Student: The target is a bacterial CheW-like domain-containing protein.

Its sequence: MAQAAAKKLIFRLGEVGFVLDLACIVEVCEHIVDTVDFRKTDLDSGIVGSLLFRRTLIPVIDPTLRLELSSSTATGDKVVLVLRSSEGNWALLVDQVSGVCSSERFQPCELPPLLKQTVNRCFSQVELLDNEPMIIFEPERYYGPPSIAV

The starting minibinder: SFLYPLLQLNPEFKKIYEKIRKLIENEPKLTDEKKEILIELLDDFVMAMSDDEVDDAYYDLMGTAEELGFPDGRSSSFSKLVDKIYEDYKNN

Predicted starting complex, target first:
């Protein structure tokens, strides 16, 4: 059986494009942010609230806090991505979802040496989609057990 | 435009890059054409794709700045900031 081509979800934080393996996603939830309980936060972890999803309370994480990005998108207009992990489901708050593309549409992108040494602890890889750099989103940097040091 | 998305995600580097850019843009002794030349060379330096290209672009930037009369005594901040990027790179 030929393996189906893997797909990636494209989302935005401000004007910056991110890509995420579609296999990580349980559900894309539009119009659900008003049900998020923003009263309990843990800003060191990026947790901005909680969401009742399929009878389970899951953490809601705002990735812009650790990325130090500004967003002009009103909170009520944001999209929630429910992601799976070994530690259970969790929710990622994003500005918009741009679509889904086959992984074959992405081309390798090398980072300039000067930009590689200014290591950002929240991403390490970039790919090109139609000549636009897309940041590969790595869910384990935001939620789950601490990564093993490389 | 390729540079600017990557700068958004490298805030320490972005801060240094923007300081250098402002020093060029705010220099009253440079014409708009000379500012544009230096900004292009700055961007070539940051976007250089190999170690040899980084070295070449560093010397092109610093040499051209000197030829255009920038920096003068006041412009020691320009040289220090570009050297910080270059020396941090060479030491890693």
């Amino acid at each position: 059986m030929a393996q189906a081509a893997a797909k990636k979800l494209i989302f935005r934080l401000g004007e910056v494009g991110f890509v995420l393996d579609l296999a990580c996603i349980v559900e894309v939830c539009e119009h659900i942010v008003d049900t998020v309980d923003f009263r309990k936060t843990d800003l060191d972890s990026g947790i901005v609230g909680s969401l009742l999803f399929r009878r389970t309370l899951i953490p809601v994480i705002d990735p812009t806090l650790r990325l130090e990005l500004s967003s002009s998108t009103a909170t009520g207009d944001k999209v929630v991505l429910v992601l799976r992990s070994s530690e259970g489901n969790w929710a990622l708050l994003v500005d918009q979802v741009s679509g889904v593309c086959s992984s074959e549409r992405f081309q390798p992108c090398e980072l300039p040496p000067l930009l590689k040494q200014t290591v950002n602890r929240c991403f390490s890889q970039v790919e090109l989609l139609d000549n636009e750099p897309m940041i590969i989103f790595e869910p384990e940097r935001y939620y789950g057990p601490p990564s093993i040091a490389v | 435009s390729f540079l600017y998305p990557l700068l958004q995600l490298n805030p320490e580097f972005k801060k240094i890059y923007e300081k250098i850019r402002k020093l060029i843009e705010n220099e009253p002794k440079l014409t708009d054409e000379k500012k544009e030349i230096l900004i292009e060379l700055l961007d070539d330096f940051v976007m250089a794709m190999s170690d040899d290209e980084v070295d070449d672009a560093y010397y092109d930037l610093m040499g051209t700045a000197e030829e255009l009369g920038f920096p003068d005594g006041r412009s020691s901040s320009f040289s220090k900031l570009v050297d910080k990027i270059y020396e941090d790179y060479k030491n890693n």

All structures and binding effects here are predictions from modelled interfaces, not measurements. For the first step, does serine in place of the binder's Phe13 improve affinity?

Tutor: No, predicted affinity drops. Phe13, in helix 2, rests against the target's Leu114 and Leu115, whereas the serine variant cannot be placed reliably. Serine is probably too small and polar for those leucines.

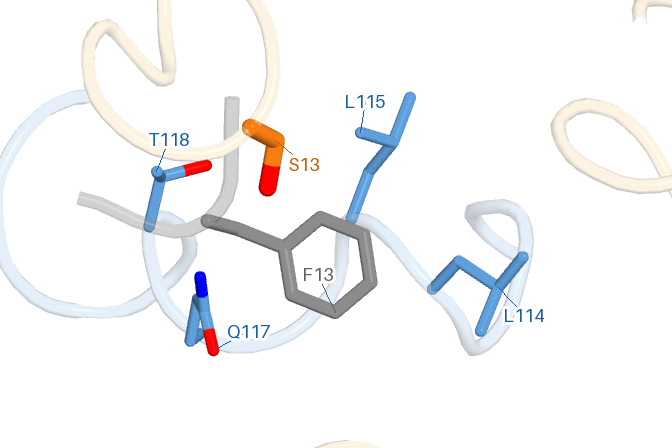
Serine in place of Phe13 near target Leu114 and Leu115, with the old side chain gray, the new orange and the target blue. These views use one predicted model apiece and draw its polar contacts as dashes; some don't hold up in repeat predictions, and the text doesn't count them.

Student: Is valine in place of Gln8 a gain, a loss or neutral?

Tutor: A predicted gain, so this becomes the parent. Gln8, in helix 1, touches the target's Val16. Valine adds target Phe123 and Ile135, plus a backbone hydrogen bond to Asn120. A nonpolar side chain seems to suit this greasy patch.

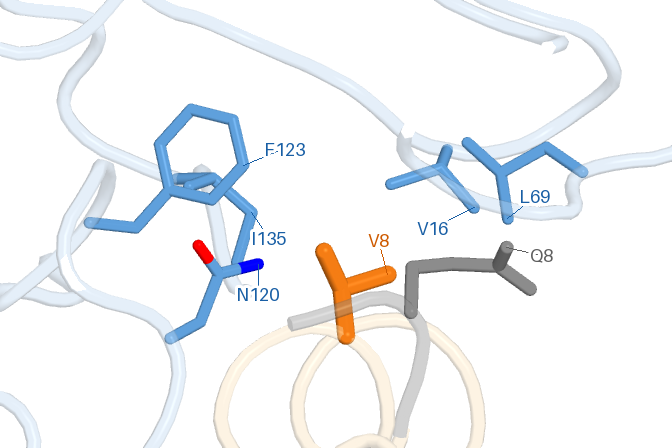
Valine in place of Gln8, with the old binder overlaid on the new pose, near target Val16, Phe123 and Ile135.

Student: Do lysine in place of Pro5, tyrosine in place of Leu6 and leucine in place of Phe13 together compromise binding?

Tutor: No, the prediction matches the parent, which stays. Lysine only grazes the target's Pro133, where proline rested. Tyrosine trades target Val126 for Leu111 and Pro112, and leucine keeps Phe13's partners. Individual effects could be cancelling.

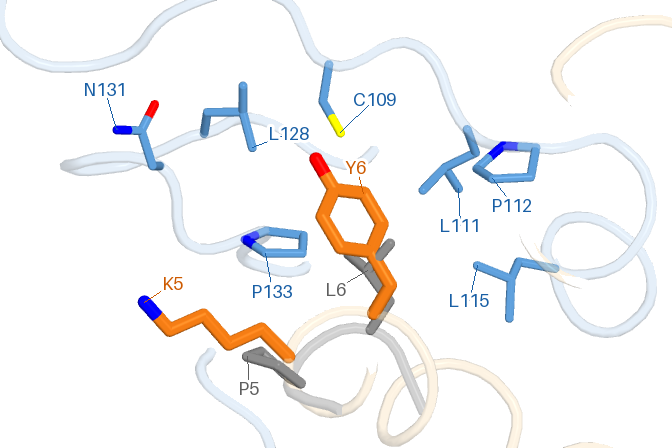
Tyrosine in place of Leu6 and lysine in place of Pro5, with the old binder overlaid on the new pose, near target Leu111, Pro112 and Pro133.

Student: Does alanine in place of Pro5 raise, lower or preserve binding?

Tutor: It preserves predicted binding and is not kept. Alanine still touches the target's Pro133, so the binder's proline ring appears dispensable.

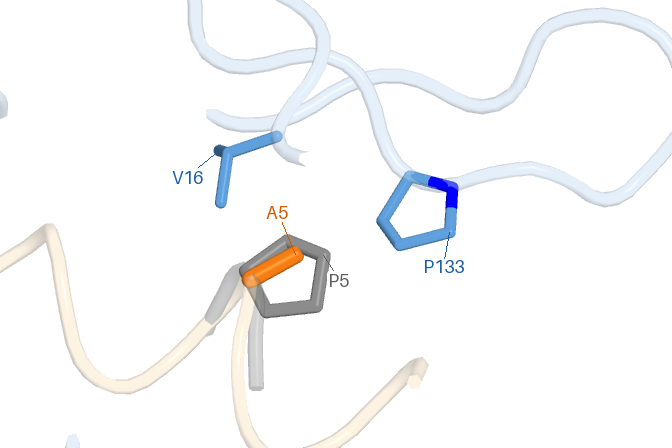
Alanine in place of Pro5, near target Val16 and Pro133.

Student: Does affinity improve with tyrosine in place of Phe2, valine in place of Leu9 and tryptophan in place of Phe45?

Tutor: No, computed affinity is steady, and the parent stays. Tyrosine loses the target's Leu128, valine exchanges target Thr118 and Val126 for Ile135, and tryptophan stays against target Leu114.

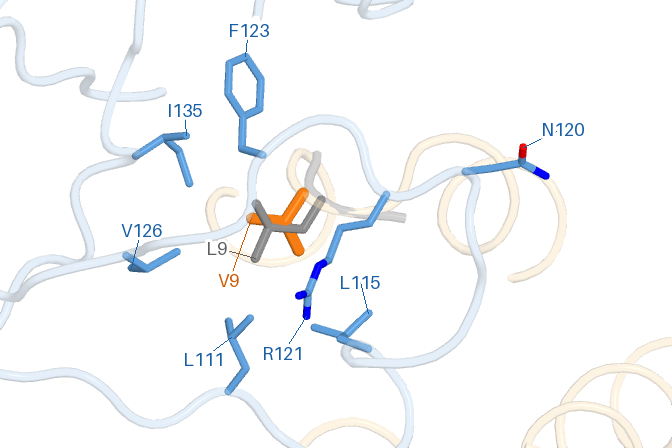
Valine in place of Leu9, near target Leu111, Phe123 and Ile135.

Student: How would you label lysine in place of Pro11: gain, loss or neutral?

Tutor: Neutral in the prediction, so it is set aside. Pro11, in helix 2, just brushes the target's Asn120, while lysine forms a salt bridge with target Glu68. The binder's Val8 loses its backbone hydrogen bond, perhaps offsetting that.

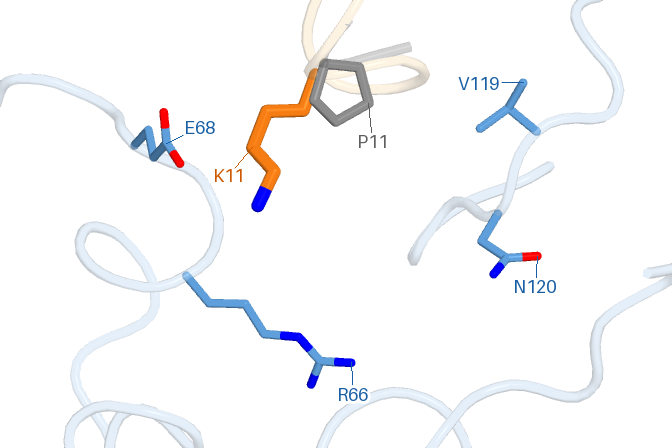
Lysine in place of Pro11, near target Glu68 and Asn120.

Student: Does lysine in place of Leu9 compromise binding relative to the parent?

Tutor: Yes, modelled binding suffers badly. Leu9, in helix 1, sits among the target's Leu111, Thr118, Phe123 and Val126. Lysine keeps Leu111 and hydrogen-bonds to Thr118 but loses the others. A charge is probably costly in such nonpolar surroundings.

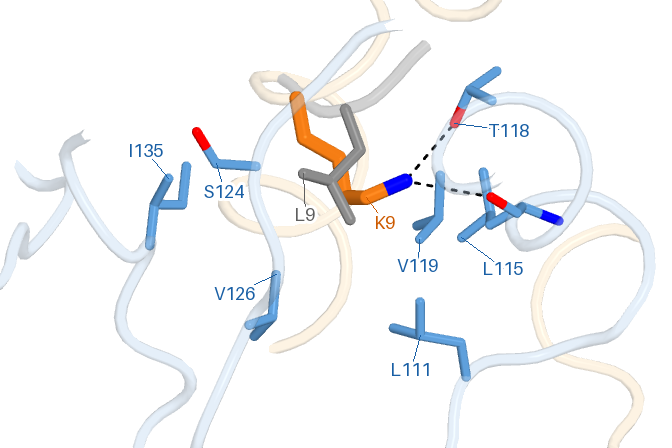
Lysine in place of Leu9, near target Leu111, Thr118 and Val126.

Student: Is binding raised, lowered or preserved by methionine in place of Leu6?

Tutor: It is predicted to be preserved, and leucine stays. Methionine keeps the target's Leu115 and Val126 and swaps Pro133 for Leu111, apparently an even hydrophobic trade.

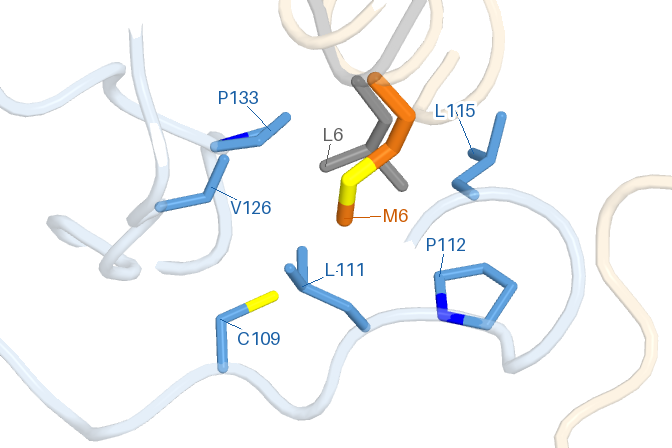
Methionine in place of Leu6, near target Leu111, Leu115 and Val126.

Student: Can you tell me whether methionine in place of Phe13 improves affinity?

Tutor: Expected affinity is steady, so the parent stands. Methionine lets go of the target's Leu114 but holds Leu115. Given the serine result, nonpolar character may matter more here than a ring.

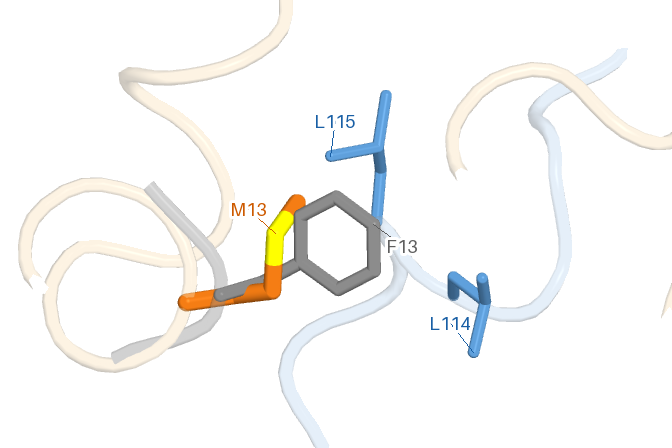
Methionine in place of Phe13, near target Leu114 and Leu115.

Student: Gain, loss or neutral for valine in place of Tyr89?

Tutor: A predicted loss. Tyr89, in helix 5, covers the target's Pro113 and Leu114. Valine reaches only Leu114, and the binder's Val54 loses touch with that leucine. The ring's reach seems useful.

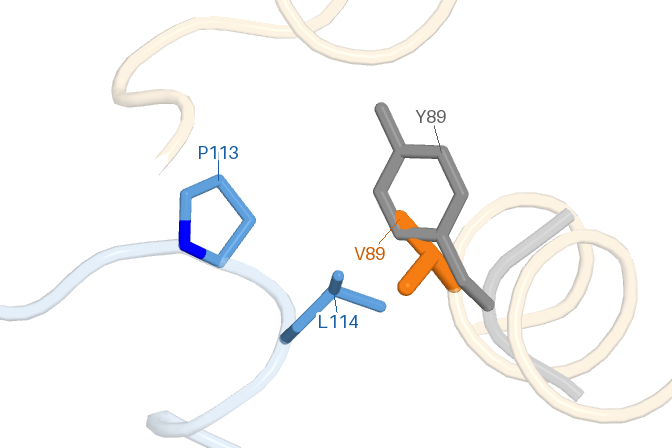
Valine in place of Tyr89, near target Pro113 and Leu114.

Student: Does tyrosine in place of Ala48 compromise binding?

Tutor: Yes, predicted binding weakens. Either residue in this loop only skims the target's Pro113 and Pro112, so the direct contacts don't explain it, though the binder's Val54 again loses target Leu114.

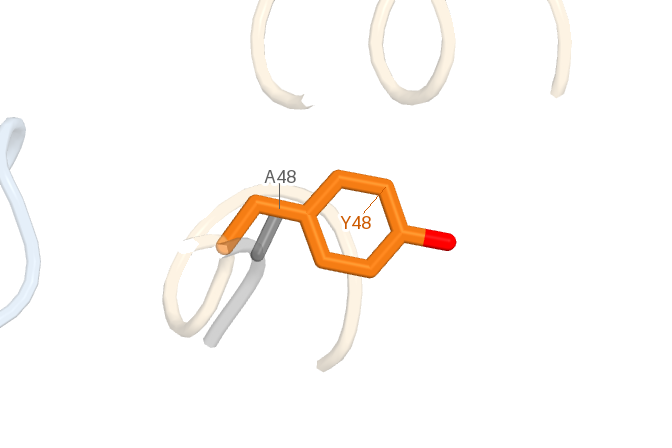
Tyrosine in place of Ala48, with no target residue close enough to be drawn.

Student: Does tyrosine in place of Leu7 raise, lower or preserve binding?

Tutor: It lowers computed binding. Leu7, in helix 1, hardly meets the target's Leu115. Tyrosine reaches target Leu69, but the binder's Val46 parts from Leu115, possibly the greater cost.

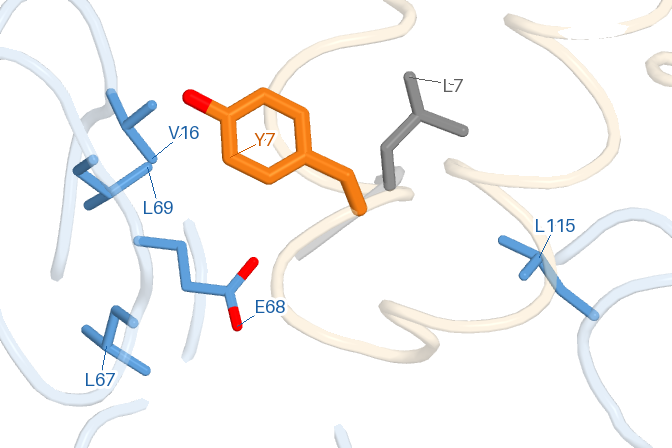
Tyrosine in place of Leu7, near target Leu69 and Leu115.

Student: Do valine in place of Leu9, arginine in place of Pro11 and valine in place of Phe13 improve affinity?

Tutor: Yes, predicted affinity improves, and this step gives the new parent. Arginine hydrogen-bonds to the backbone of the target's Arg66, a link proline lacked. Of the old target contacts, Val9 retains only Leu111, and Val13 only Leu115. No single substitution can take the credit.

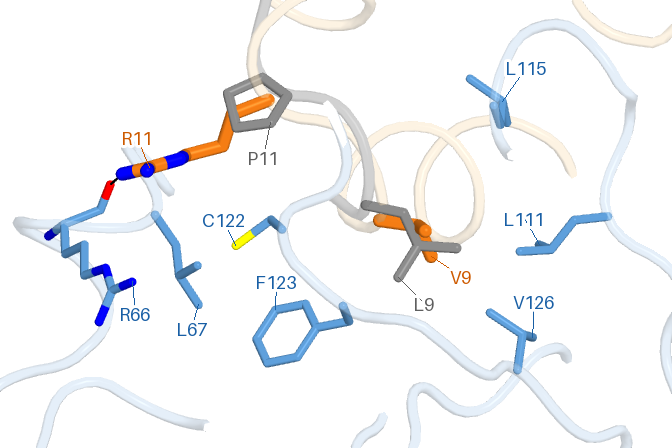
Valine in place of Leu9 and arginine in place of Pro11, near target Arg66 and Leu111.

Student: Is tyrosine in place of Phe2, by itself, a gain, a loss or neutral?

Tutor: A modelled loss. Phe2, in the opening loop, lies against the target's Leu128 and Pro133. Tyrosine hydrogen-bonds to the backbone of target Asn131 but leaves Leu128. That may be a poor trade, perhaps masked earlier by the accompanying substitutions.

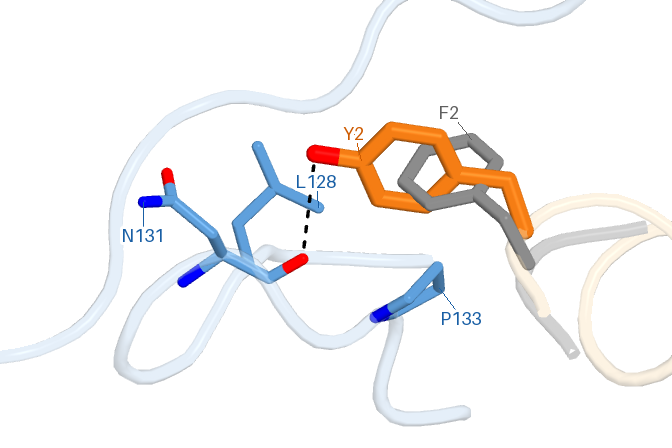
Tyrosine in place of Phe2, near target Leu128, Asn131 and Pro133.

Student: Is binding compromised by phenylalanine in place of Val8, tyrosine in place of Lys15 and glycine in place of Val54?

Tutor: Yes, the predicted loss is large. In the parent, Val8 touches target Val16 and Ile135, Lys15 forms a salt bridge with target Glu68, and Val54 meets target Pro113 and Leu114. The variant has no dependable binding geometry. Crowding, the missing charge or a loosened helix 4 could each contribute.

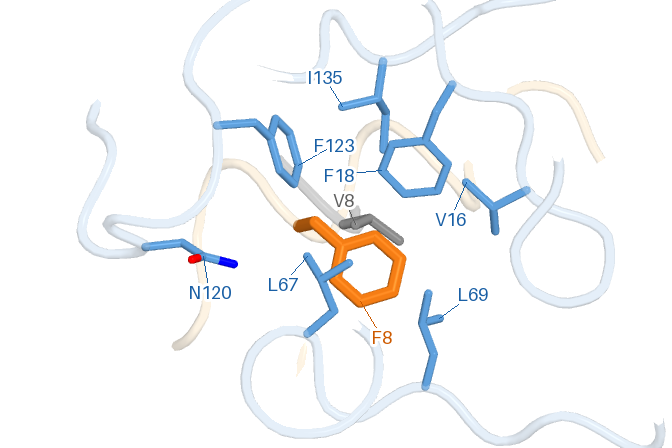
Phenylalanine in place of Val8, near target Val16, Phe123 and Ile135.

Student: Does alanine in place of Val9 raise, lower or preserve binding?

Tutor: It raises predicted binding and is carried forward. Valine touches the target's Leu111, whereas alanine meets its Ile135 and Ser124, with a backbone-to-backbone hydrogen bond to the serine. The smaller side chain may let the chains draw closer.

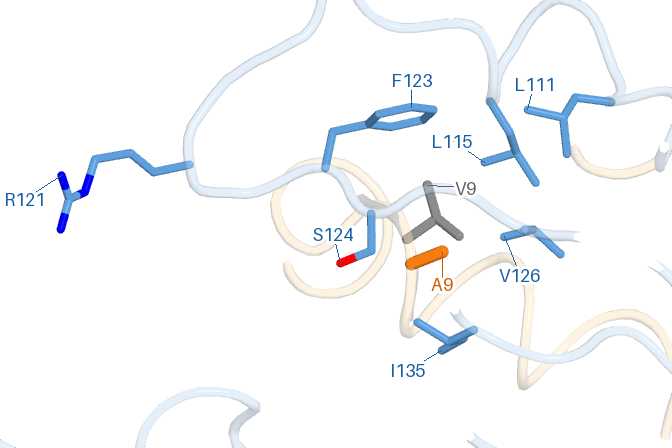
Alanine in place of Val9, near target Leu111, Ser124 and Ile135.

Student: Which design is best overall?

Tutor: That last one, predicted to bind far better than the start. It carries valine in place of Gln8, alanine in place of Leu9, arginine in place of Pro11 and valine in place of Phe13.

Its sequence: SFLYPLLVANREVKKIYEKIRKLIENEPKLTDEKKEILIELLDDFVMAMSDDEVDDAYYDLMGTAEELGFPDGRSSSFSKLVDKIYEDYKNN

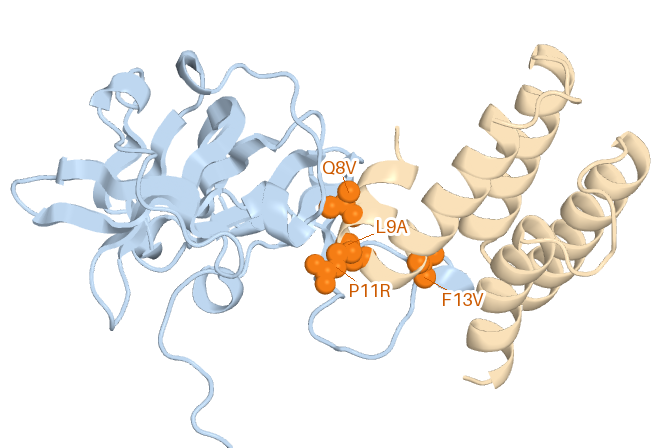
The final complex, with the target pale blue, the binder pale orange and the substituted side chains as orange spheres.

Student: What does this target want from a binder?

Tutor: The predictions favor a mostly nonpolar face. On helix 1, that means valine at position 8 and alanine at 9, both against the target's Ile135, with leucine or methionine at 6. They favor phenylalanine at 2 for target Leu128, a hydrophobic residue at 13 for target Leu115, and tyrosine at 89, which joins the binder's Val54 over target Pro113 and Leu114. The binder's Arg11 and Lys15 add polar links to target Arg66 and Glu68, though neither contribution is isolated.

They disfavor lysine at 9, serine at 13, valine at 89 and tyrosine at 2, 7 or 48. Above all, they suggest avoiding a new hydrogen bond that comes at the price of good nonpolar packing.